The target is a bacterial fructosamine kinase.

Target sequence: MEKALDRLKDILGEPQLVATPLSGGDTTQAFLLVGKNGRYFLKTSPHPDSLALLQTEAEGLHALNTTQTIAIPKVIALERIGAQPFLVLEYIESKKPEPSDFEKLGHNLAALHTAECRNDFGAASDNFIGSLPQSNRKHTHWADFYINERIWPQLQMAVSNKLLGISELPKQERLDKFCADLFKDITPSLLHGDLWGGNFLISNSGTPYLIDPSHYRGHNEVDLAMSRLFGGFGPSFYQAYREIIPTPLAEQEYIDLYQLYYLLVHLNLFGPAYHSQVSAILNRYFR

Starting minibinder sequence: MTAEEYRERARRGVSDYELKEALRYYGNPDFRPQLTPDLRAYWRVLLEEAEGNERFRLMREQFDR

Predicted complex (target, then binder):
Amino acid sequence: MEKALDRLKDILGEPQLVATPLSGGDTTQAFLLVGKNGRYFLKTSPHPDSLALLQTEAEGLHALNTTQTIAIPKVIALERIGAQPFLVLEYIESKKPEPSDFEKLGHNLAALHTAECRNDFGAASDNFIGSLPQSNRKHTHWADFYINERIWPQLQMAVSNKLLGISELPKQERLDKFCADLFKDITPSLLHGDLWGGNFLISNSGTPYLIDPSHYRGHNEVDLAMSRLFGGFGPSFYQAYREIIPTPLAEQEYIDLYQLYYLLVHLNLFGPAYHSQVSAILNRYFR
Amino acid sequence: MTAEEYRERARRGVSDYELKEALRYYGNPDFRPQLTPDLRAYWRVLLEEAEGNERFRLMREQFDR
Repeated sequence: MEKALDRLKDILGEPQLVATPLSGGDTTQAFLLVGKNGRYFLKTSPHPDSLALLQTEAEGLHALNTTQTIAIPKVIALERIGAQPFLVLEYIESKKPEPSDFEKLGHNLAALHTAECRNDFGAASDNFIGSLPQSNRKHTHWADFYINERIWPQLQMAVSNKLLGISELPKQERLDKFCADLFKDITPSLLHGDLWGGNFLISNSGTPYLIDPSHYRGHNEVDLAMSRLFGGFGPSFYQAYREIIPTPLAEQEYIDLYQLYYLLVHLNLFGPAYHSQVSAILNRYFR
Repeated sequence: MTAEEYRERARRGVSDYELKEALRYYGNPDFRPQLTPDLRAYWRVLLEEAEGNERFRLMREQFDR
């Protein structure tokens, strides 16, 4: 840390720099950096393989920011100091969300989902969902992408890890037909990719920010399904979003199927406490 | 899973991601009723096992400001 602070002083143009821990986990550490001229958010990890995690986060922040639709913390630096990577972001002072803040968040997310004019799903490179690899190979049809890059890999991982029984898997023919029937005329949107209540901030001035993306081009309803998984988004958010992008007829099927991906990710990362929710969706649609 | 099975898993280590989820959704009484019974029980145990942990104390301070 001391060598890193000396280097960061130069990078940030700060003659003095004090780091205060904000969180400390097994994989990543977060700090508030306080300098003479400003405050910064630092992410780092002692693991040498963490460069890929921080690089893909910076790429996601850049991709979202380029649309100029929803506020994103500026990426100030991504540096490797010794063997350890350091990502420095703009520090956003935050407040509790109010209904008008959720309204702005909903409008701005809808703008994000309509901003990009691309005709394929996926991304230029793979990224991560939590600490799991998330594949982003390009496809022209959403059903092919969702099955091959999202659901099937997670189902196979869960069976391989003995978190699901092989008899709980949908038959591939059944999954293929269900998705082909459900996913008609889906157009690509640039997604946040991990939109739960901990991955947005409201600044003290009332500006919504997105953080910690797992971005790709997908069906816009993926982000809404994740936002509903545990709650925490006020009704003004959904009302404002739906003023721009109307509620689809198959909304409930989309919610269930897209939540299945995130529940499988939780099952594979965190274990069997998430099995009953996974099983309920599988039984409802694929028994 | 039983509460003791949840405790055994929590004692092996819990990610910041999962603790932040539990703190946000179980730790707030307004959101707690929306959780499934299994998830309420699990996240209760996660937060109980995290008490006294420096990592969790820092995390809670961030949420409480």

All structures and effects on binding described here are computational predictions, not measurements.

## Variant 1

The mutations p.Tyr17Val and p.Tyr25Gln remove two aromatic rings from binder helix 2. Tyr17 lies against target Trp196 and Phe270 and hydrogen-bonds to Asp194 and Trp196, while Tyr25 meets target Trp196, Phe230 and Gly231 and bonds to the backbone of Gly197 and Gly231. The variant is expected to be a much weaker binder than the parent sequence, here the starting design. It cannot be placed reliably on the target, perhaps because the smaller side chains leave this aromatic surface uncovered.

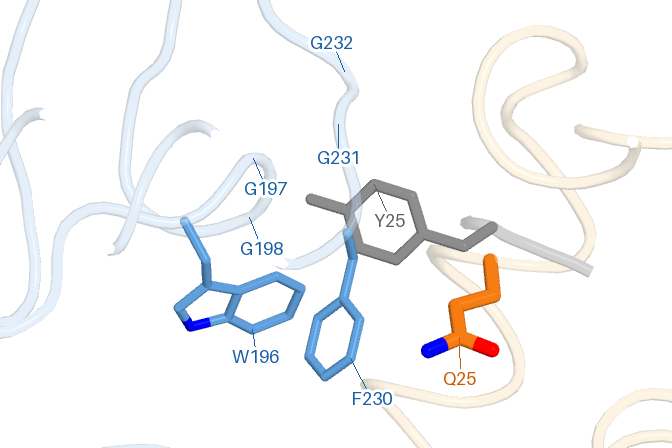
Binder mutation p.Tyr25Gln is overlaid on the parent pose, with the old side chain gray, the new one orange, and target residues including Trp196 and Phe230 blue. The close-ups each come from a single predicted structure, whose polar contacts are dashed; the text counts only contacts that most of the models share.

## Variant 2

In helix 4, p.Arg55Met replaces an arginine resting on target Gly24. The mutation is predicted to be harmless but no improvement, and is not retained. Methionine keeps that contact and also reaches target Pro21, suggesting that the positive charge is dispensable.

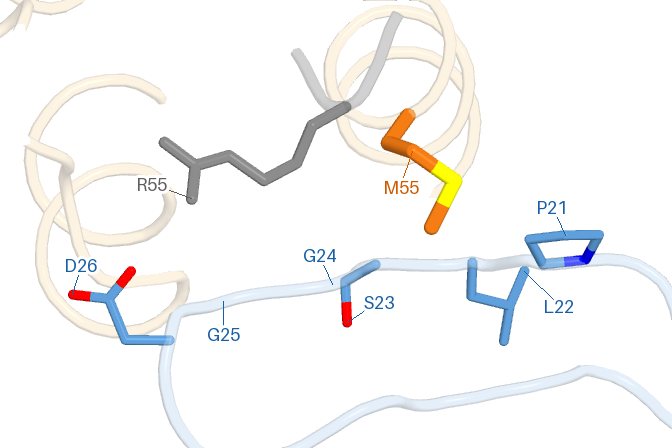
Mutation p.Arg55Met is shown beside the target loop from Pro21 to Asp26.

## Variant 3

This variant combines p.Asp16Tyr in helix 2 with p.Leu39Val in helix 3. Asp16 hydrogen-bonds to the backbone of target Gly25, and Leu39 sits against target Phe230 and Tyr274. The pair is predicted to be very harmful, and no dependable binding mode emerges. Tyrosine may crowd the target loop, or valine may fall short of the aromatic rings.

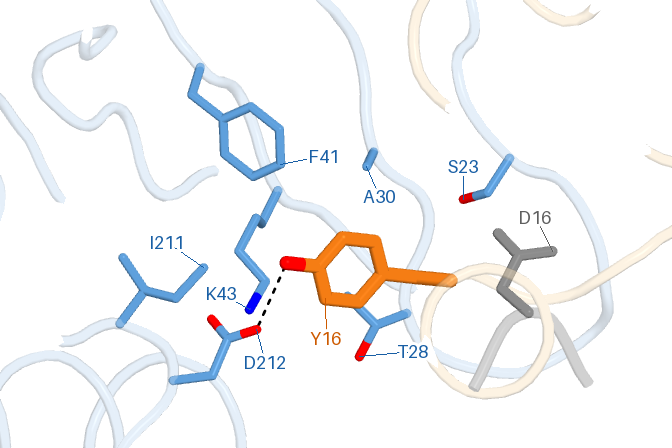
Mutation p.Asp16Tyr appears with target residues including Thr28, Phe41 and Lys43.

## Variant 4

Here p.Asp16Ser alters the same partner of target Gly25, while p.Glu18Phe replaces a helix 2 glutamate that touches target Phe270 and hydrogen-bonds to Tyr274. A much weaker binder is expected. Its placement is uncertain; phenylalanine's inability to form that hydrogen bond is a possible cause, although the mutations are not separated.

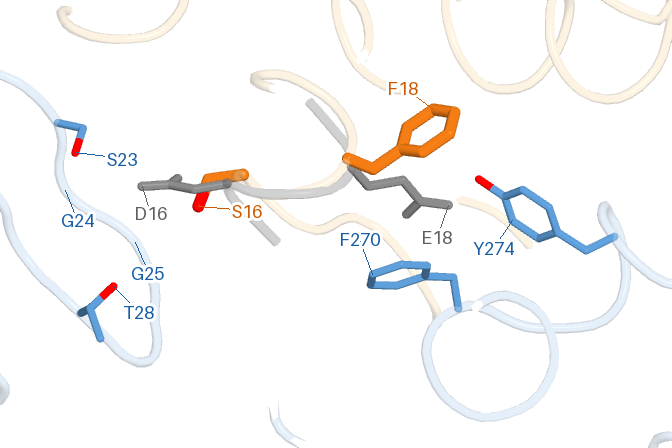
Mutations p.Asp16Ser and p.Glu18Phe are overlaid on the parent pose near target Gly25, Phe270 and Tyr274.

## Variant 5

The mutations p.Arg9Glu and p.Trp43Phe affect helices 1 and 3. Arg9 contacts target Pro272, while Trp43 rests on target Phe230 and hydrogen-bonds to Tyr274. Together they are predicted to be harmful. Glu9 still meets target Pro272, but Phe43 only grazes Tyr274, and binder Tyr17 loses its bond to target Asp194. Losing the indole, which offers both a broad face and a hydrogen-bond donor, plausibly contributes, as may the charge reversal.

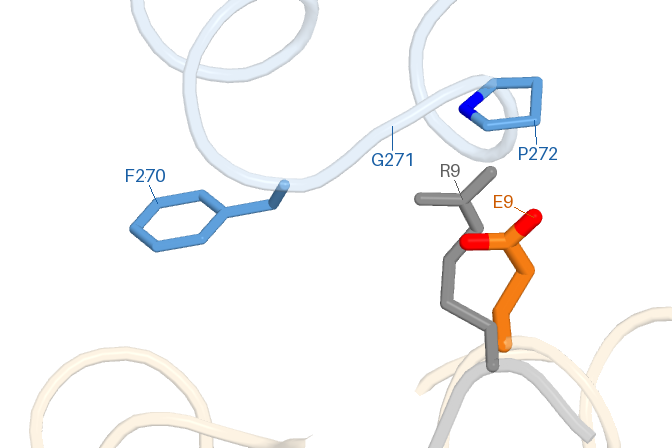
Mutation p.Arg9Glu is shown with target Phe270, Gly271 and Pro272.

## Variant 6

The single mutation p.Arg24Glu reverses a charge in helix 2, where arginine lies along target Trp196 and Gly197 and bonds to the Gly197 backbone. The result is expected to be a weaker binder, with no well-defined pose. Glutamate is shorter and cannot donate a side-chain hydrogen bond, so it probably suits neither the ring nor a backbone carbonyl.

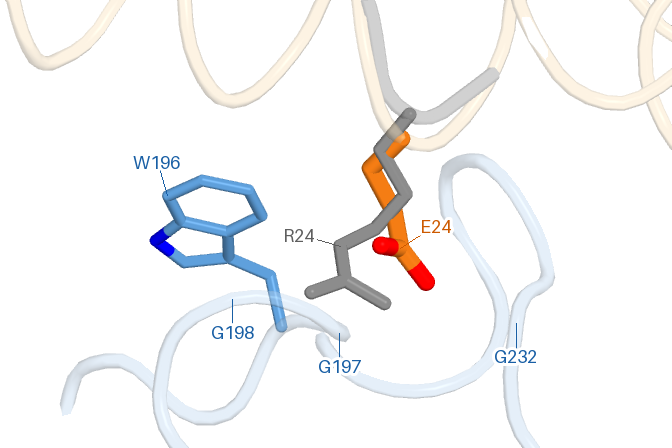
Mutation p.Arg24Glu appears with target Trp196, Gly197 and Gly198.

## Variant 7

With p.Glu18Ile and p.Arg55His, the binder gives up the glutamate facing target Phe270 and Tyr274 and the arginine on target Gly24. The combination is predicted to be strongly harmful. New contacts cannot be assigned with confidence, but isoleucine, like phenylalanine, lacks a polar group for target Tyr274.

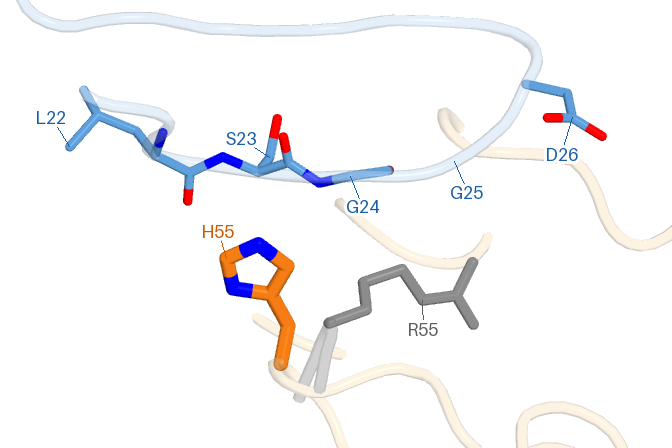
Mutation p.Arg55His is shown with the target loop from Leu22 to Asp26.

## Variant 8

Pairing p.Glu18Phe with p.Arg55His revisits the same contacts with target Phe270, Tyr274 and Gly24. This variant is expected to be a far weaker binder than the parent sequence, and its pose is unresolved. An aromatic ring at binder position 18 seems no better than a branched chain, though the shared histidine could also be responsible.

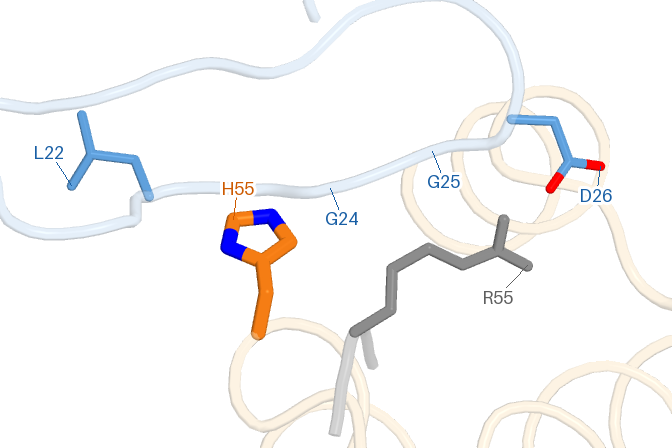
Mutation p.Arg55His is overlaid on the parent pose beside target Leu22, Gly24, Gly25 and Asp26.

## Variant 9

In helix 2, p.Glu21Ile replaces a glutamate that contacts target Trp196, Phe230 and His266 and hydrogen-bonds to the histidine. In helix 4, p.Gln62Phe replaces a glutamine that only brushes target Leu22. These mutations are predicted to be very harmful, leaving no credible docked arrangement. Depriving target His266 of its polar partner is one possible explanation.

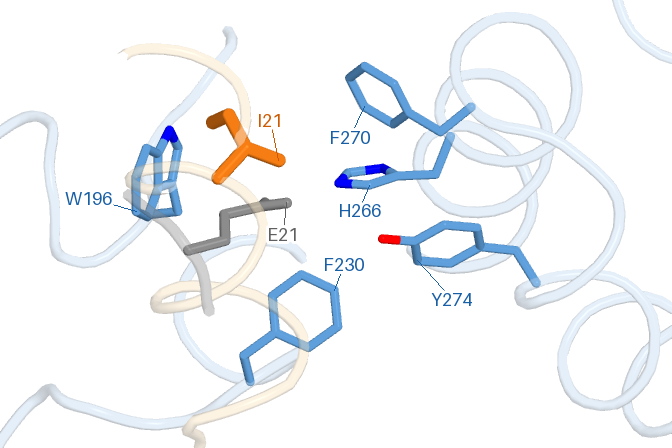
Mutation p.Glu21Ile is overlaid on the parent pose among target Trp196, Phe230 and His266.

## Variant 10

The mutations p.Asp16Leu and p.Glu18Leu exchange the carboxylates bonded to the target's Gly25 backbone and Tyr274 for hydrocarbon. The variant is expected to be a much weaker binder. Its position on the target is unreliable, and nonpolar bulk apparently cannot compensate for the lost polar interactions.

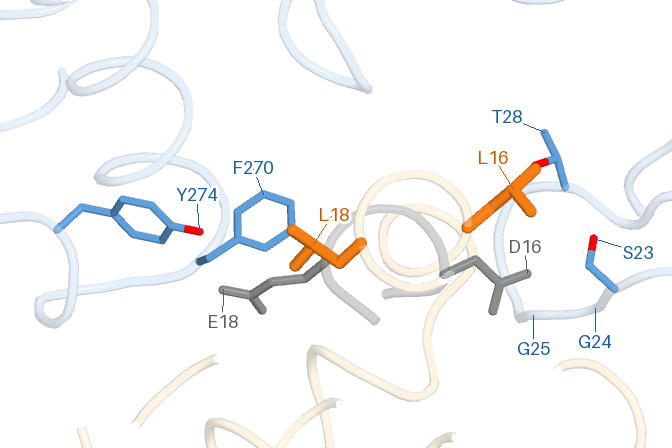
Mutations p.Asp16Leu and p.Glu18Leu appear with target Gly25, Phe270 and Tyr274.

## Variant 11

Only p.Glu18Arg is introduced, again at the contact with target Phe270 and Tyr274. It is predicted to be severely harmful, and yields no trustworthy pose. This isolates binder position 18 as sensitive. Since arginine is also polar, the site probably depends on glutamate's size, charge or ability to accept a hydrogen bond.

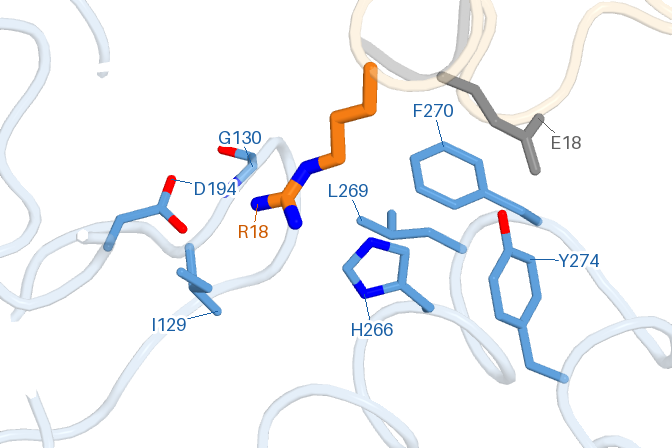
Mutation p.Glu18Arg is overlaid on the parent pose near target His266, Phe270 and Tyr274.

## Variant 12

Both p.Arg55Pro and p.Leu58Lys lie in helix 4, where Arg55 meets target Gly24 and Leu58 lightly touches target Pro21 and Leu22. A weaker binder is expected. Pro55 keeps the contact with target Gly24, whereas Lys58 finds no consistent partner. Proline may disturb the helix, and lysine may be ill suited to the nonpolar part of the target loop.

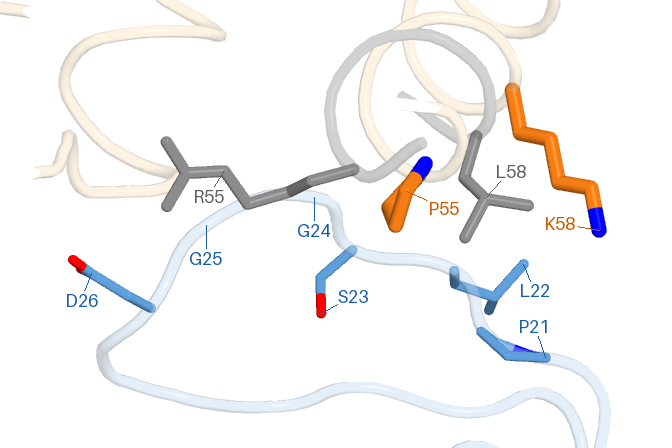
Mutations p.Arg55Pro and p.Leu58Lys are shown along target residues Pro21 to Asp26.

## Variant 13

The mutation p.Ser15Pro, just before helix 2, accompanies p.Gln62Glu in helix 4. The original residues make only glancing contact with target Phe270 and Leu22, respectively. The pair is predicted to be helpful, and the variant becomes the parent sequence.

Pro15 now rests on target Phe270, while Glu62 lies against target Leu22 and Ser23 and hydrogen-bonds to both the backbone and side chain of Ser23. Binder Lys20 also gains a bond to that serine, and binder Glu18 settles against target Tyr274, although binder Tyr6 leaves target Ala273. Proline may steady the start of the helix while adding nonpolar surface, and the carboxylate may anchor the target loop; either could explain the gain.

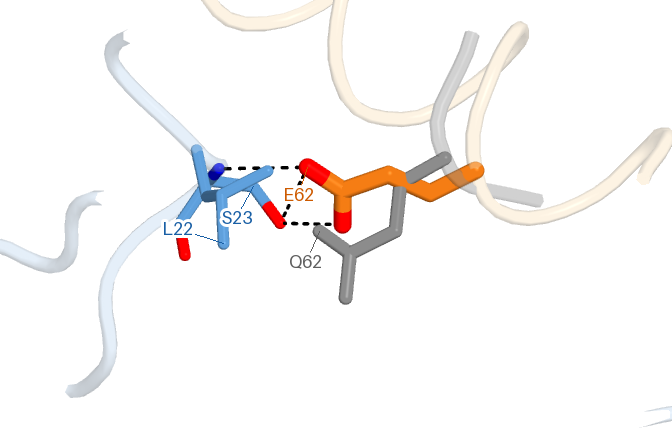
Mutation p.Gln62Glu is shown beside target Leu22 and Ser23.

## Variant 14

In the new parent sequence, p.Glu18Trp replaces the glutamate engaging target Phe270 and Tyr274, and p.Phe63Ala shortens a helix 4 residue with no persistent target contact. The combination is predicted to be highly harmful, and the binding mode is uncertain. This fits a need for glutamate at binder position 18, though removing Phe63 might also affect the binder's own fold.

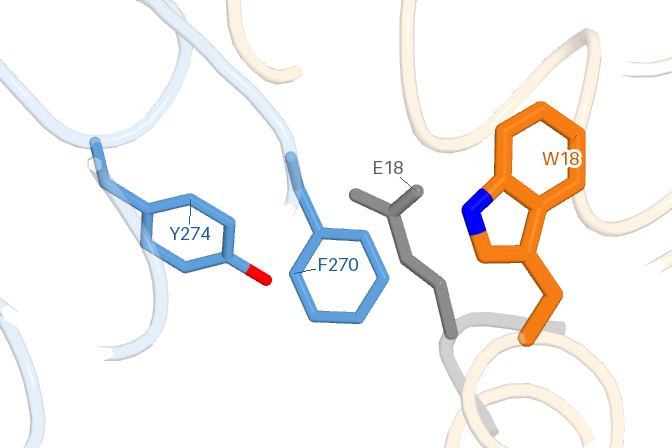
Mutation p.Glu18Trp appears with target Phe270 and Tyr274.

## Variant 15

In helix 3, p.Asp38Glu adds a methylene group to a side chain that hydrogen-bonds to target Ser276. The variant is expected to be a stronger binder and is carried forward as the parent sequence. Glu38 makes the same bond, while binder Lys20 loses its packing against target Ser23 and its bond to the Gly24 backbone. These contacts do not explain the improvement.

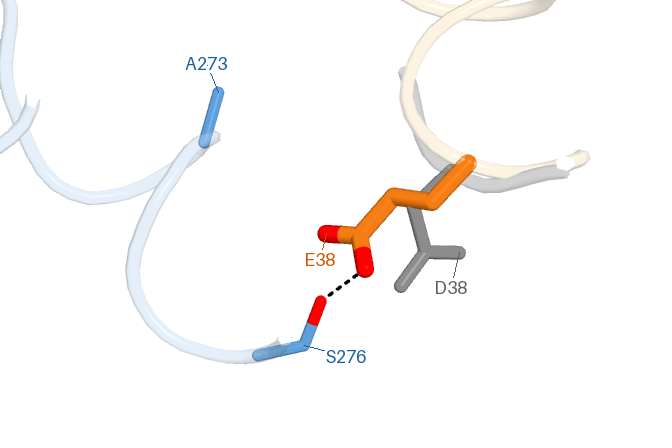
Mutation p.Asp38Glu is shown with target Ala273 and Ser276.

## Variant 16

The mutations p.Asp16Ser and p.Arg24Tyr both fall in helix 2. In the parent sequence, Asp16 contacts target Gly24 and Gly25, bonds to the Gly24 backbone, and bonds through its own backbone to target Asp26, whose negative charge lies close to its own. Arg24 lies along target Trp196 and Gly197. The two mutations are jointly predicted to be helpful and enter the parent sequence.

Ser16 contacts target Gly25 and Asp26 and keeps its backbone bond to the latter, probably with less repulsion. Tyr24 preserves arginine's contacts, including the bond to the backbone of target Gly197, suggesting that a flat hydrogen-bond donor matters more here than positive charge. Binder Tyr17 gains a backbone bond to target Asp26, while binder Tyr25 loses its bond to target Gly231. Neither mutation can be credited alone, but the tolerance of serine here points toward p.Glu18Phe as the liability in variant 4.

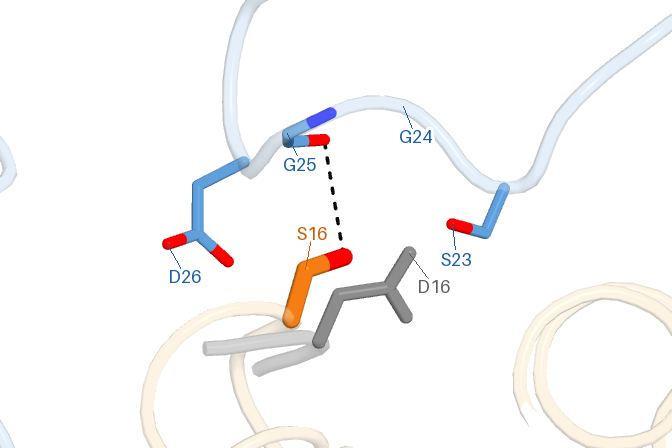
Mutation p.Asp16Ser is shown beside target Ser23, Gly24, Gly25 and Asp26.

## Variant 17

In a binder loop, p.Gln34Ser shortens a residue that skims target Phe230, Gly231 and Gly232, while p.Leu39Phe enlarges the helix 3 leucine against target Phe230 and Tyr274. The variant is expected to be a much weaker binder and is not retained. Ser34 only grazes target Phe230, and Phe39 keeps leucine's partners and adds target Gln277. Binder Tyr25 regains its bond to target Gly231, but binder Arg65 loses one to target Tyr91. The contacts do not readily explain so large a decline, although the bulkier ring may strain the fit.

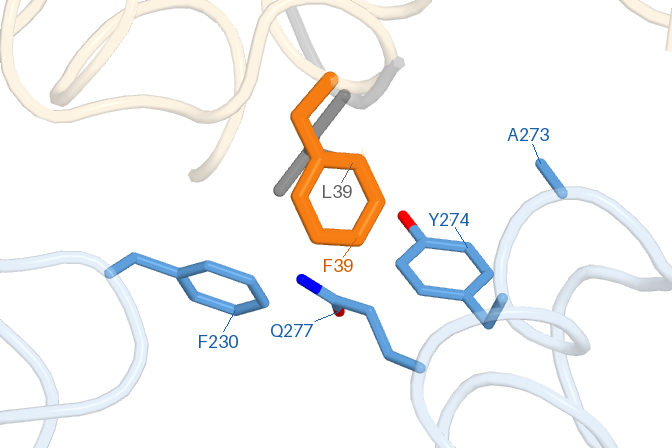
Mutation p.Leu39Phe appears among target Phe230, Ala273, Tyr274 and Gln277.

## Preferences of the target

The best design is variant 16, which carries p.Ser15Pro, p.Asp16Ser, p.Arg24Tyr, p.Asp38Glu and p.Gln62Glu and is expected to be a much stronger binder than the starting design, with a confidently modelled interface.

Final sequence: MTAEEYRERARRGVPSYELKEALYYYGNPDFRPQLTPELRAYWRVLLEEAEGNERFRLMREEFDR

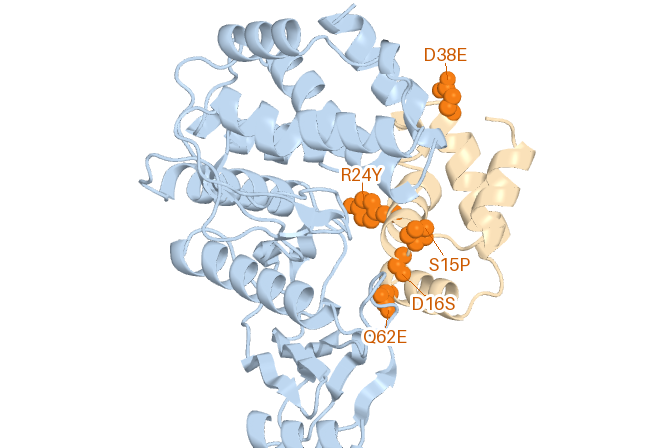
The final complex is shown with the target pale blue, the binder pale orange, and side chains that differ from the start as orange spheres.

The predictions favor a binder whose helix 2 covers target Trp196, Phe230 and Phe270 while satisfying nearby polar groups. This means tyrosines at binder positions 17 and 25, a flat hydrogen-bond donor such as tyrosine at 24, and glutamates at 18 and 21 facing target Tyr274 and His266. Of these, only positions 18 and 24 are tested individually. Binder Leu39, Tyr42 and Trp43 extend the nonpolar surface from helix 3, where glutamate is preferred to aspartate at position 38 for reasons that remain unclear.

Along the target loop from Pro21 to Asp26, the favored design has a small neutral residue at binder position 16, leucine at 58 and a carboxylate at 62, with proline at 15 against target Phe270. Binder position 55 accepts arginine or methionine. The predictions argue against replacing binder Glu18 or placing glutamate at 24 and, on the evidence of paired mutations, against removing the interface's aromatic rings, making position 21 nonpolar, resizing Leu39 or introducing proline into helix 4.